# Designing a minibinder against a KTSC domain-containing protein

This site posed the problem of covering a largely nonpolar helical surface while accommodating the histidines, serines and exposed backbone in and around it. The target was a KTSC domain-containing protein from unclassified Candidatus Hydrogenedentes, and the binder was a helical minibinder of 94 residues. Every structure and outcome here came from computational prediction, with no assay behind it.

Target sequence: MKTTAMASLKRITSAQMEAEHQALLRAFVYDAEGNTLTLHIRYPYEVDLDTIQTPSDLLGQVHHLSMKAWMTNVHLHFFIQRVCEIKEWNIYR

Starting binder: DEEEEEEYLEEIDRELDDFSSSFNELLELVRNGDFDSKEEFEEEYLSNKSKWYEFLDRIDELDEEDLERFERRVRQLNKFLFLAMFALDLFYNQ

Co-folded model of the target and the binder:
Amino acid sequence: MKTTAMASLKRITSAQMEAEHQALLRAFVYDAEGNTLTLHIRYPYEVDLDTIQTPSDLLGQVHHLSMKAWMTNVHLHFFIQRVCEIKEWNIYR
Amino acid sequence: DEEEEEEYLEEIDRELDDFSSSFNELLELVRNGDFDSKEEFEEEYLSNKSKWYEFLDRIDELDEEDLERFERRVRQLNKFLFLAMFALDLFYNQ
């Protein structure tokens, strides 16, 4: 794709940025009882966080998710942030 | 010339195939631990990234119709490049 297309992503307001963040929070639903993170992006896609025990496991899950056409880099970034937040891992910002 | 343009677009397809192979190899090297140091991996990553952005700049001159042909593959390769950087951070910065 073009640098112009990538650059155009940064032309949103602070209010739009907050709304997009809240939409991501609503789409990524954590269930503490099952320790699952369900991604409501195209269809509900459930990730069992018990299968993610090491950072290597997280890489494997992110690689798998990246193969899905409906996952964007924004979704991948947010997924990593959420999992690290839930696991209290201090390895990604 | 329509034949010349299609040959150029096919060259772009082949270059995308080469990038796909290179980025997947980077990911496999990290997953398998098949490199001697973070610095060596980082050099290879930055080389691939530089070539990728040079390639994107070259094809940026294509019209919208031609760019649509490659959009999905470019998007996927951007995800692979993101993954390579994420992998570097996981295995060498924790």

In the starting model, binder helix 3 laid F82, L83, F86, A87 and L90 along the target, while its Q76 and K79 hydrogen-bonded to target backbone. Substitutions always refer to the binder.

## F86→Y + F91→D

Binder F86 sat among target L58, L59, V62, I80 and Y92, whereas F91 had no lasting contact. For binding to the target, the pair was predicted to be detrimental, and no reliable complex emerged. Burying a hydroxyl among nonpolar side chains may have been costly, although the new aspartate could also have contributed.

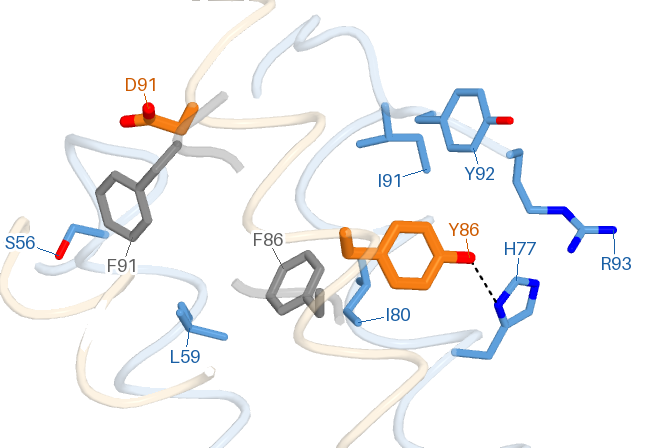
F86→Y + F91→D near target L59, I80 and Y92, with old side chains gray, new ones orange and target residues blue. The close-ups each come from a single predicted structure, whose polar contacts are dashed; some don't hold up in repeat predictions, and the text doesn't count them.

## E71→M + K79→Y

Binder E71 made no steady contact, but K79 hydrogen-bonded to the backbone of target S66, K68 and M71 and rested against S66 and L76. The computed result was a setback, with the binder's placement uncertain. A lysine ammonium group can serve several carbonyls at once, which tyrosine probably could not reproduce.

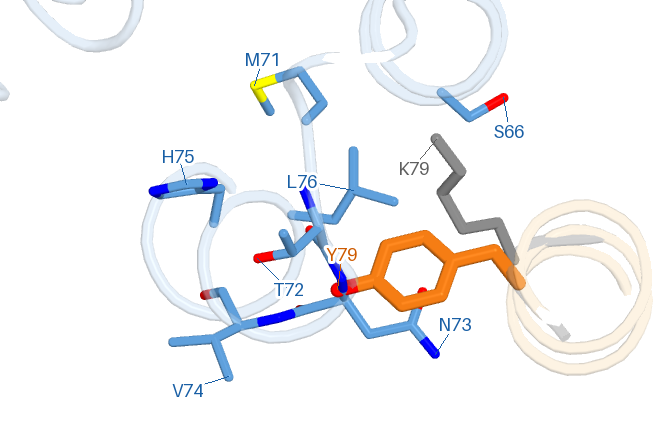
K79→Y, overlaid on the earlier pose, near target S66, M71 and L76.

## F80→L

Binder F80 leaned on target M67. The substitution was neutral with respect to predicted affinity, so the starting design remained the current lead. Leucine made no lasting contact, and binder R31 lost its hydrogen bond to target H63, while binder L56 and Q94 reached target M6 and I91, respectively. The aromatic contact appeared dispensable.

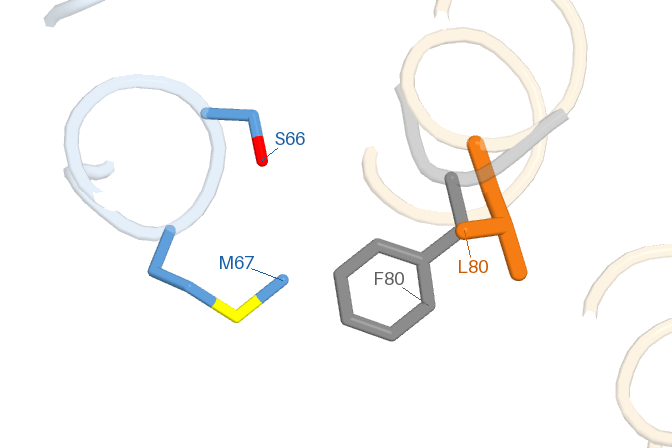
F80→L beside target S66 and M67.

## N24→S + S50→G + D89→T

These binder residues, one in each helix, had no persistent target contacts. Together the substitutions were beneficial for modelled binding, and this mutant became the current lead. Binder T89 only grazed target I91, S24 and G50 stayed clear, and the bond from binder R31 to target H63 disappeared. Removing a charge near a nonpolar residue may have helped, but the contacts did not explain the gain.

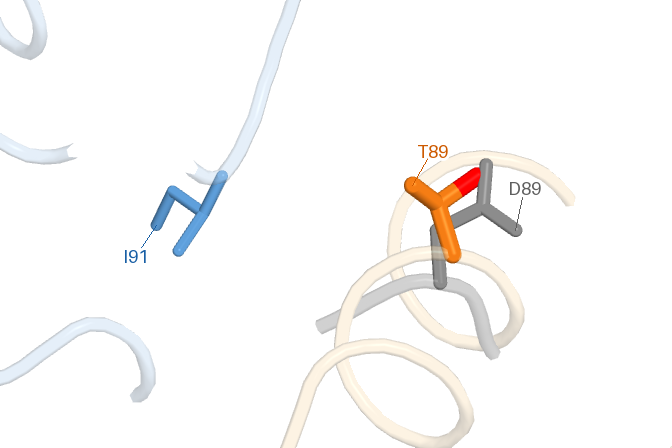
D89→T beside target I91.

## F82→K + L83→I

Binder F82 covered target L76, H77 and I80, and L83 met V62 and H63. The prediction was a large setback, leaving no dependable binding geometry. Lysine plausibly put a charge where the target needed nonpolar cover, though the reshaping of position 83 could not be separated from it.

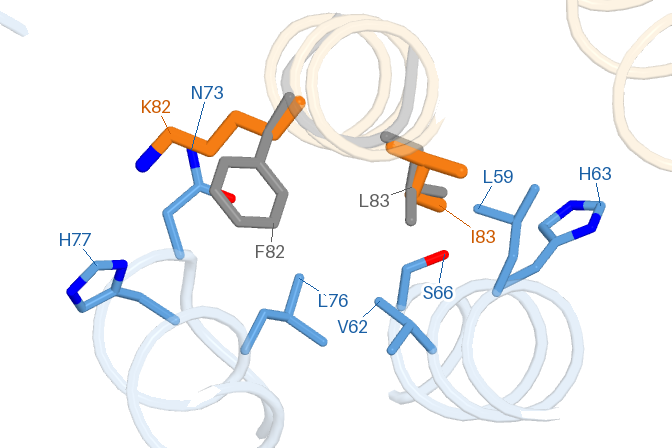
F82→K + L83→I, overlaid on the earlier pose, near target V62, H63, L76 and H77.

## F91→I

Binder F91 lay outside the interface. The substitution enhanced predicted affinity and was carried forward. The isoleucine also stayed off the target, but binder D60 gained packing and a hydrogen bond with target T4, and binder L90 settled against target L59. The benefit was presumably indirect, perhaps through the seating of helix 3.

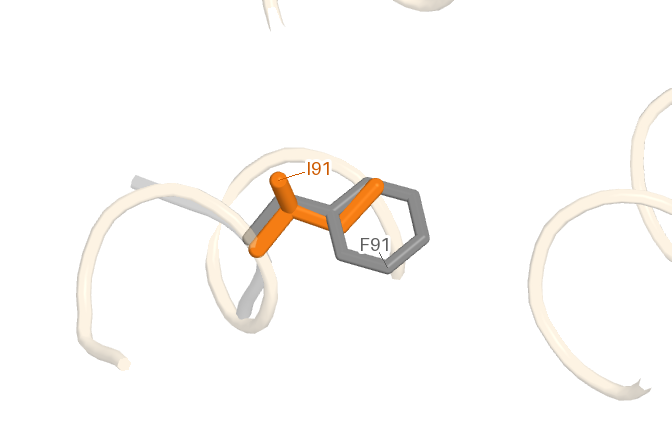
F91→I, with no target residue near enough to be drawn.

## L56→K + L83→M

Binder L56, in helix 2, touched target M6, while L83 fitted against V62, H63 and S66. For modelled binding, the pair was strongly detrimental, and the complex could not be placed with confidence. Either a charge beside the target methionine or a longer side chain at 83 could have been responsible.

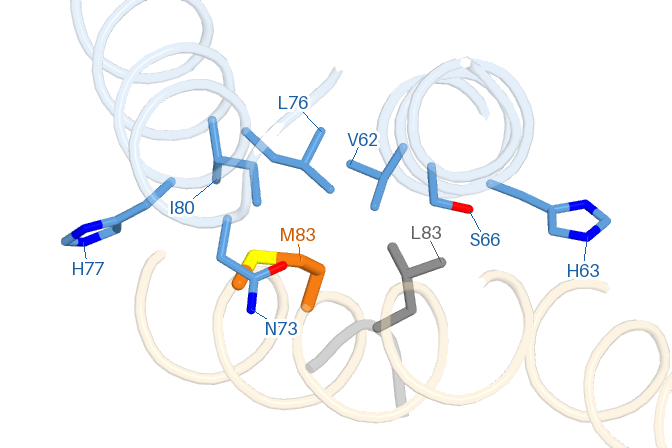
L83→M near target V62, H63 and S66.

## L27→I + F80→L

Binder L27, in helix 1, only brushed target H63, and F80 rested on M67. The computed outcome was an improvement, making this mutant the current lead. The binder shifted: its I27 packed against target L59 and H63, its L80 skimmed H63 and S66, and its D60 left T4. Better coverage from helix 1 was a plausible cause, since F80→L alone had been neutral, although that test used an earlier background.

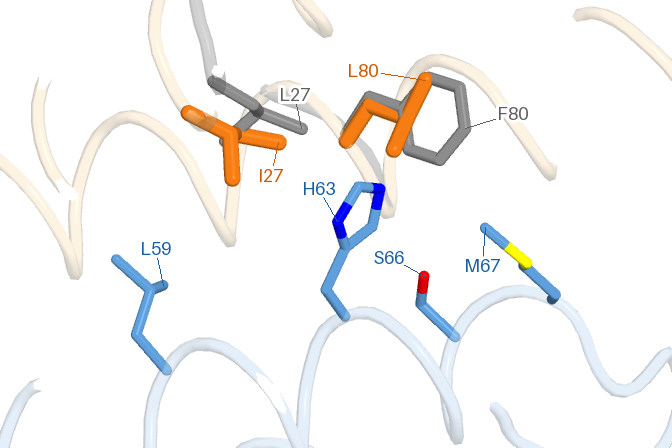
L27→I + F80→L near target L59, H63, S66 and M67.

## L83→F + N93→G

Binder L83 lay against target V62, H63 and S66, and N93 made glancing contact with target I91 and R93. The substitutions sharply reduced predicted affinity and gave no trustworthy pose. The ring may have crowded the target helix, and glycine may have loosened the end of binder helix 3.

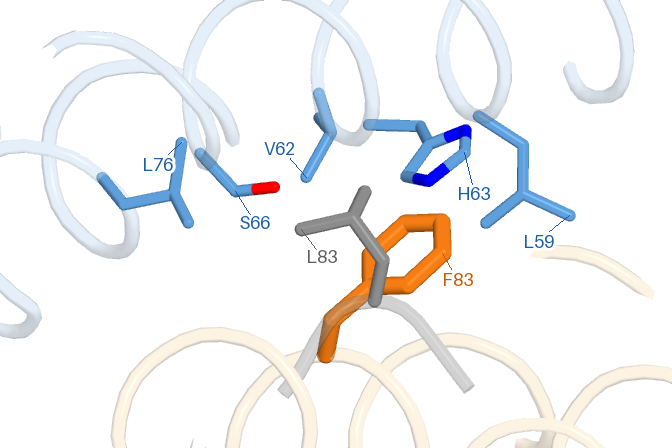
L83→F near target V62, H63 and S66.

## V30→I + F82→R + L90→V

Binder V30 touched target L59, F82 covered L76, H77 and I80, and L90 spanned P55 and L59. For binding, the combination was predicted to be highly detrimental, with no settled arrangement of the chains. As with lysine, a cation at 82 probably suited this patch poorly, but both aliphatic changes could also have disturbed packing around target L59.

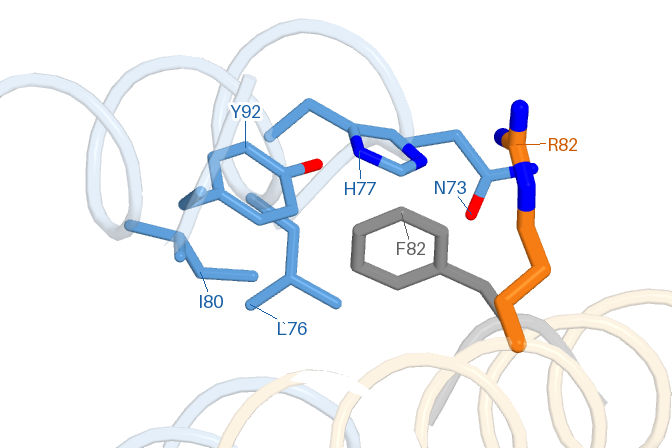
F82→R near target L76, H77 and I80.

## A87→V

Binder A87 presented its methyl group to target L59. The modelled result was a major setback. Valine still touched L59, but binder I27 and V30 lost their hold on it, and new hydrogen bonds from binder D60 to the backbone of target T4 and A5 did not compensate. The extra bulk seemed to push helix 1 away from the leucine.

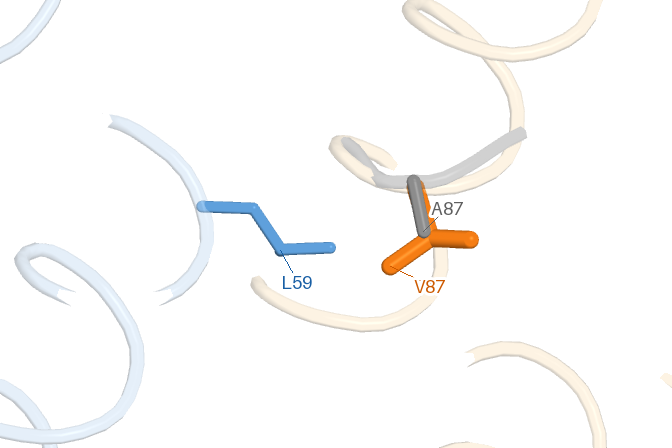
A87→V beside target L59.

## N93→E

Binder N93 lightly touched target I91 and R93. The substitution greatly reduced predicted affinity. Glutamate packed on target I91 and formed no salt bridge with R93. An unpaired charge near the target's C-terminus might have been unfavorable, but the contacts did not account for so large a loss.

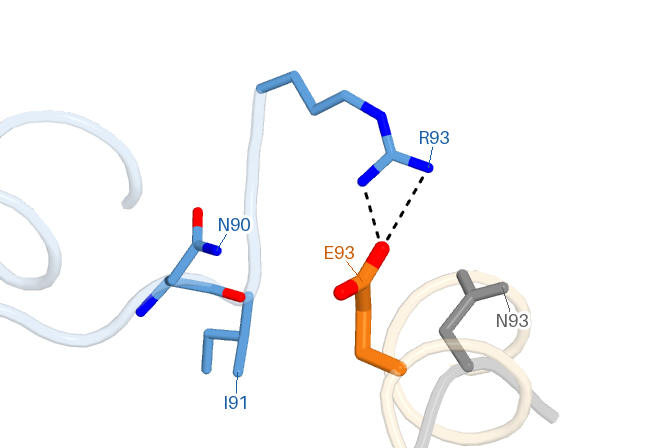
N93→E near target N90, I91 and R93.

## N78→E + F86→Y + L90→F

Binder N78 made a backbone hydrogen bond with target N73, F86 nestled among L58, L59, I80 and Y92, and L90 met P55 and L59. For computed binding, the set was severely detrimental and yielded no credible complex. Tyrosine at 86 had again accompanied a loss, consistent with a pocket that disfavored hydroxyls, though it was never tested alone.

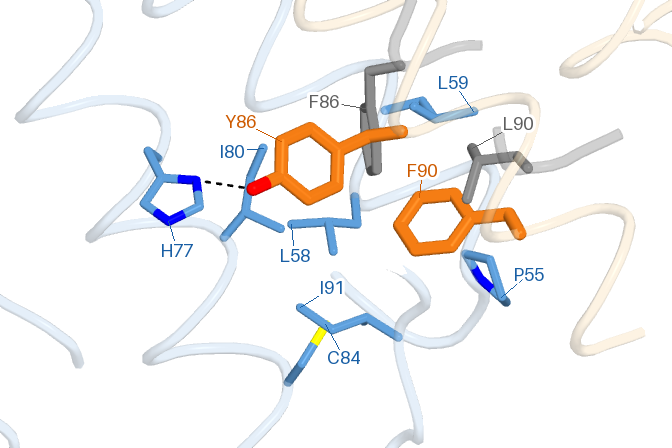
F86→Y + L90→F near target P55, L58, L59 and I80.

## I27→Q

Binder I27 packed against target L59 and H63. The prediction was a substantial setback. Glutamine hydrogen-bonded to H63 but gave up L59, as did binder R31, while binder F82 picked up target N73. The polar contact apparently could not repay the lost cover over the leucine.

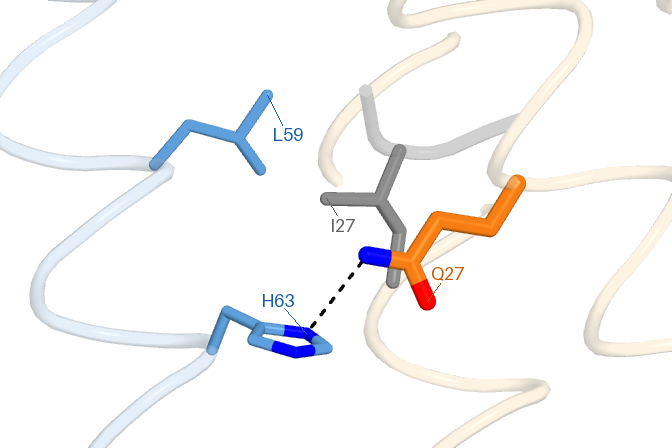
I27→Q beside target L59 and H63.

## R31→F + L83→Y + L90→A

Binder R31 lay across target L59 and G60, L83 met V62, H63 and S66, and L90 covered P55 and L59. The substitutions markedly reduced predicted affinity, and the binding mode became uncertain. Crowding at 83, lost packing at 90 and replacement of the flexible arginine were all possible causes.

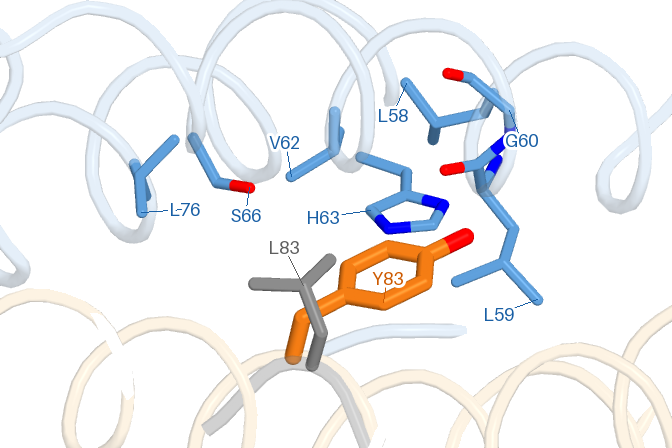
L83→Y, overlaid on the earlier pose, near target V62, H63 and S66.

## L83→T

Binder L83 contacted target V62, H63 and S66. For binding to the target, threonine was predicted to be beneficial, and it was kept. It retained V62 and H63 but released S66, while binder Q76, F82 and F86 gained packing on target M67, N73 and V62, respectively. A smaller side chain probably let helix 3 sit closer. That fitted the losses with isoleucine, methionine, phenylalanine and tyrosine, all larger than threonine, though each had come with other substitutions.

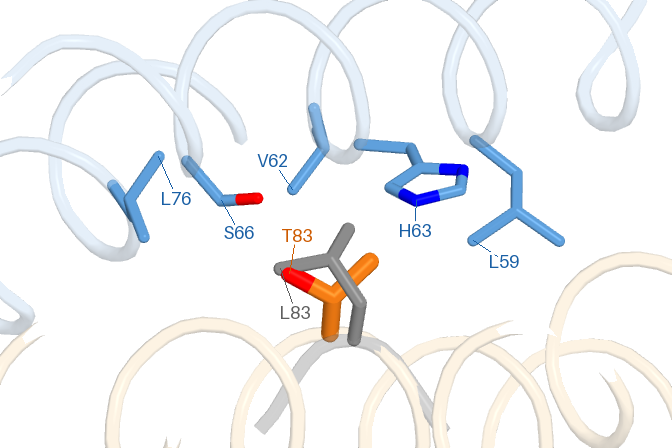
L83→T near target V62, H63 and S66.

## The resulting design

The best design carried N24→S + L27→I + S50→G + F80→L + L83→T + D89→T + F91→I. Its predicted binding was far better than that of the start, and its interface was modelled with confidence.

Final binder: DEEEEEEYLEEIDRELDDFSSSFSELIELVRNGDFDSKEEFEEEYLSNKGKWYEFLDRIDELDEEDLERFERRVRQLNKLLFTAMFALTLIYNQ

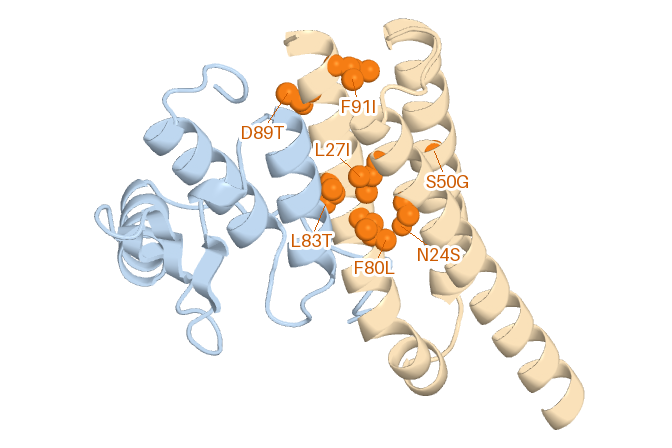
The final complex, with the target pale blue, the binder pale orange and side chains that differ from the start shown as orange spheres.

## What this target wants from a binder

The predictions favored close nonpolar cover of target L59, shared among binder I27, V30, the chain of R31, F86, a small A87 and L90. They favored keeping phenylalanine at binder 82, over target L76, H77 and I80, and at 86, among target L58, V62, I80 and Y92. Between those rings, binder 83 did best as a compact threonine against target V62 and H63.

Polar contacts framed this core. Binder K79 bonded to the backbone of target S66, K68 and M71, binder Q76 to that of S66, and binder N93 to that of target I91. Binder 80 needed no aromatic ring.

The clearest changes to avoid, each predicted to be harmful on its own, were valine at 87, glutamine at 27 and glutamate at 93. Evidence from combined substitutions also argued against cations at 82, tyrosine at 79 or 86, large residues at 83 and replacement of L90.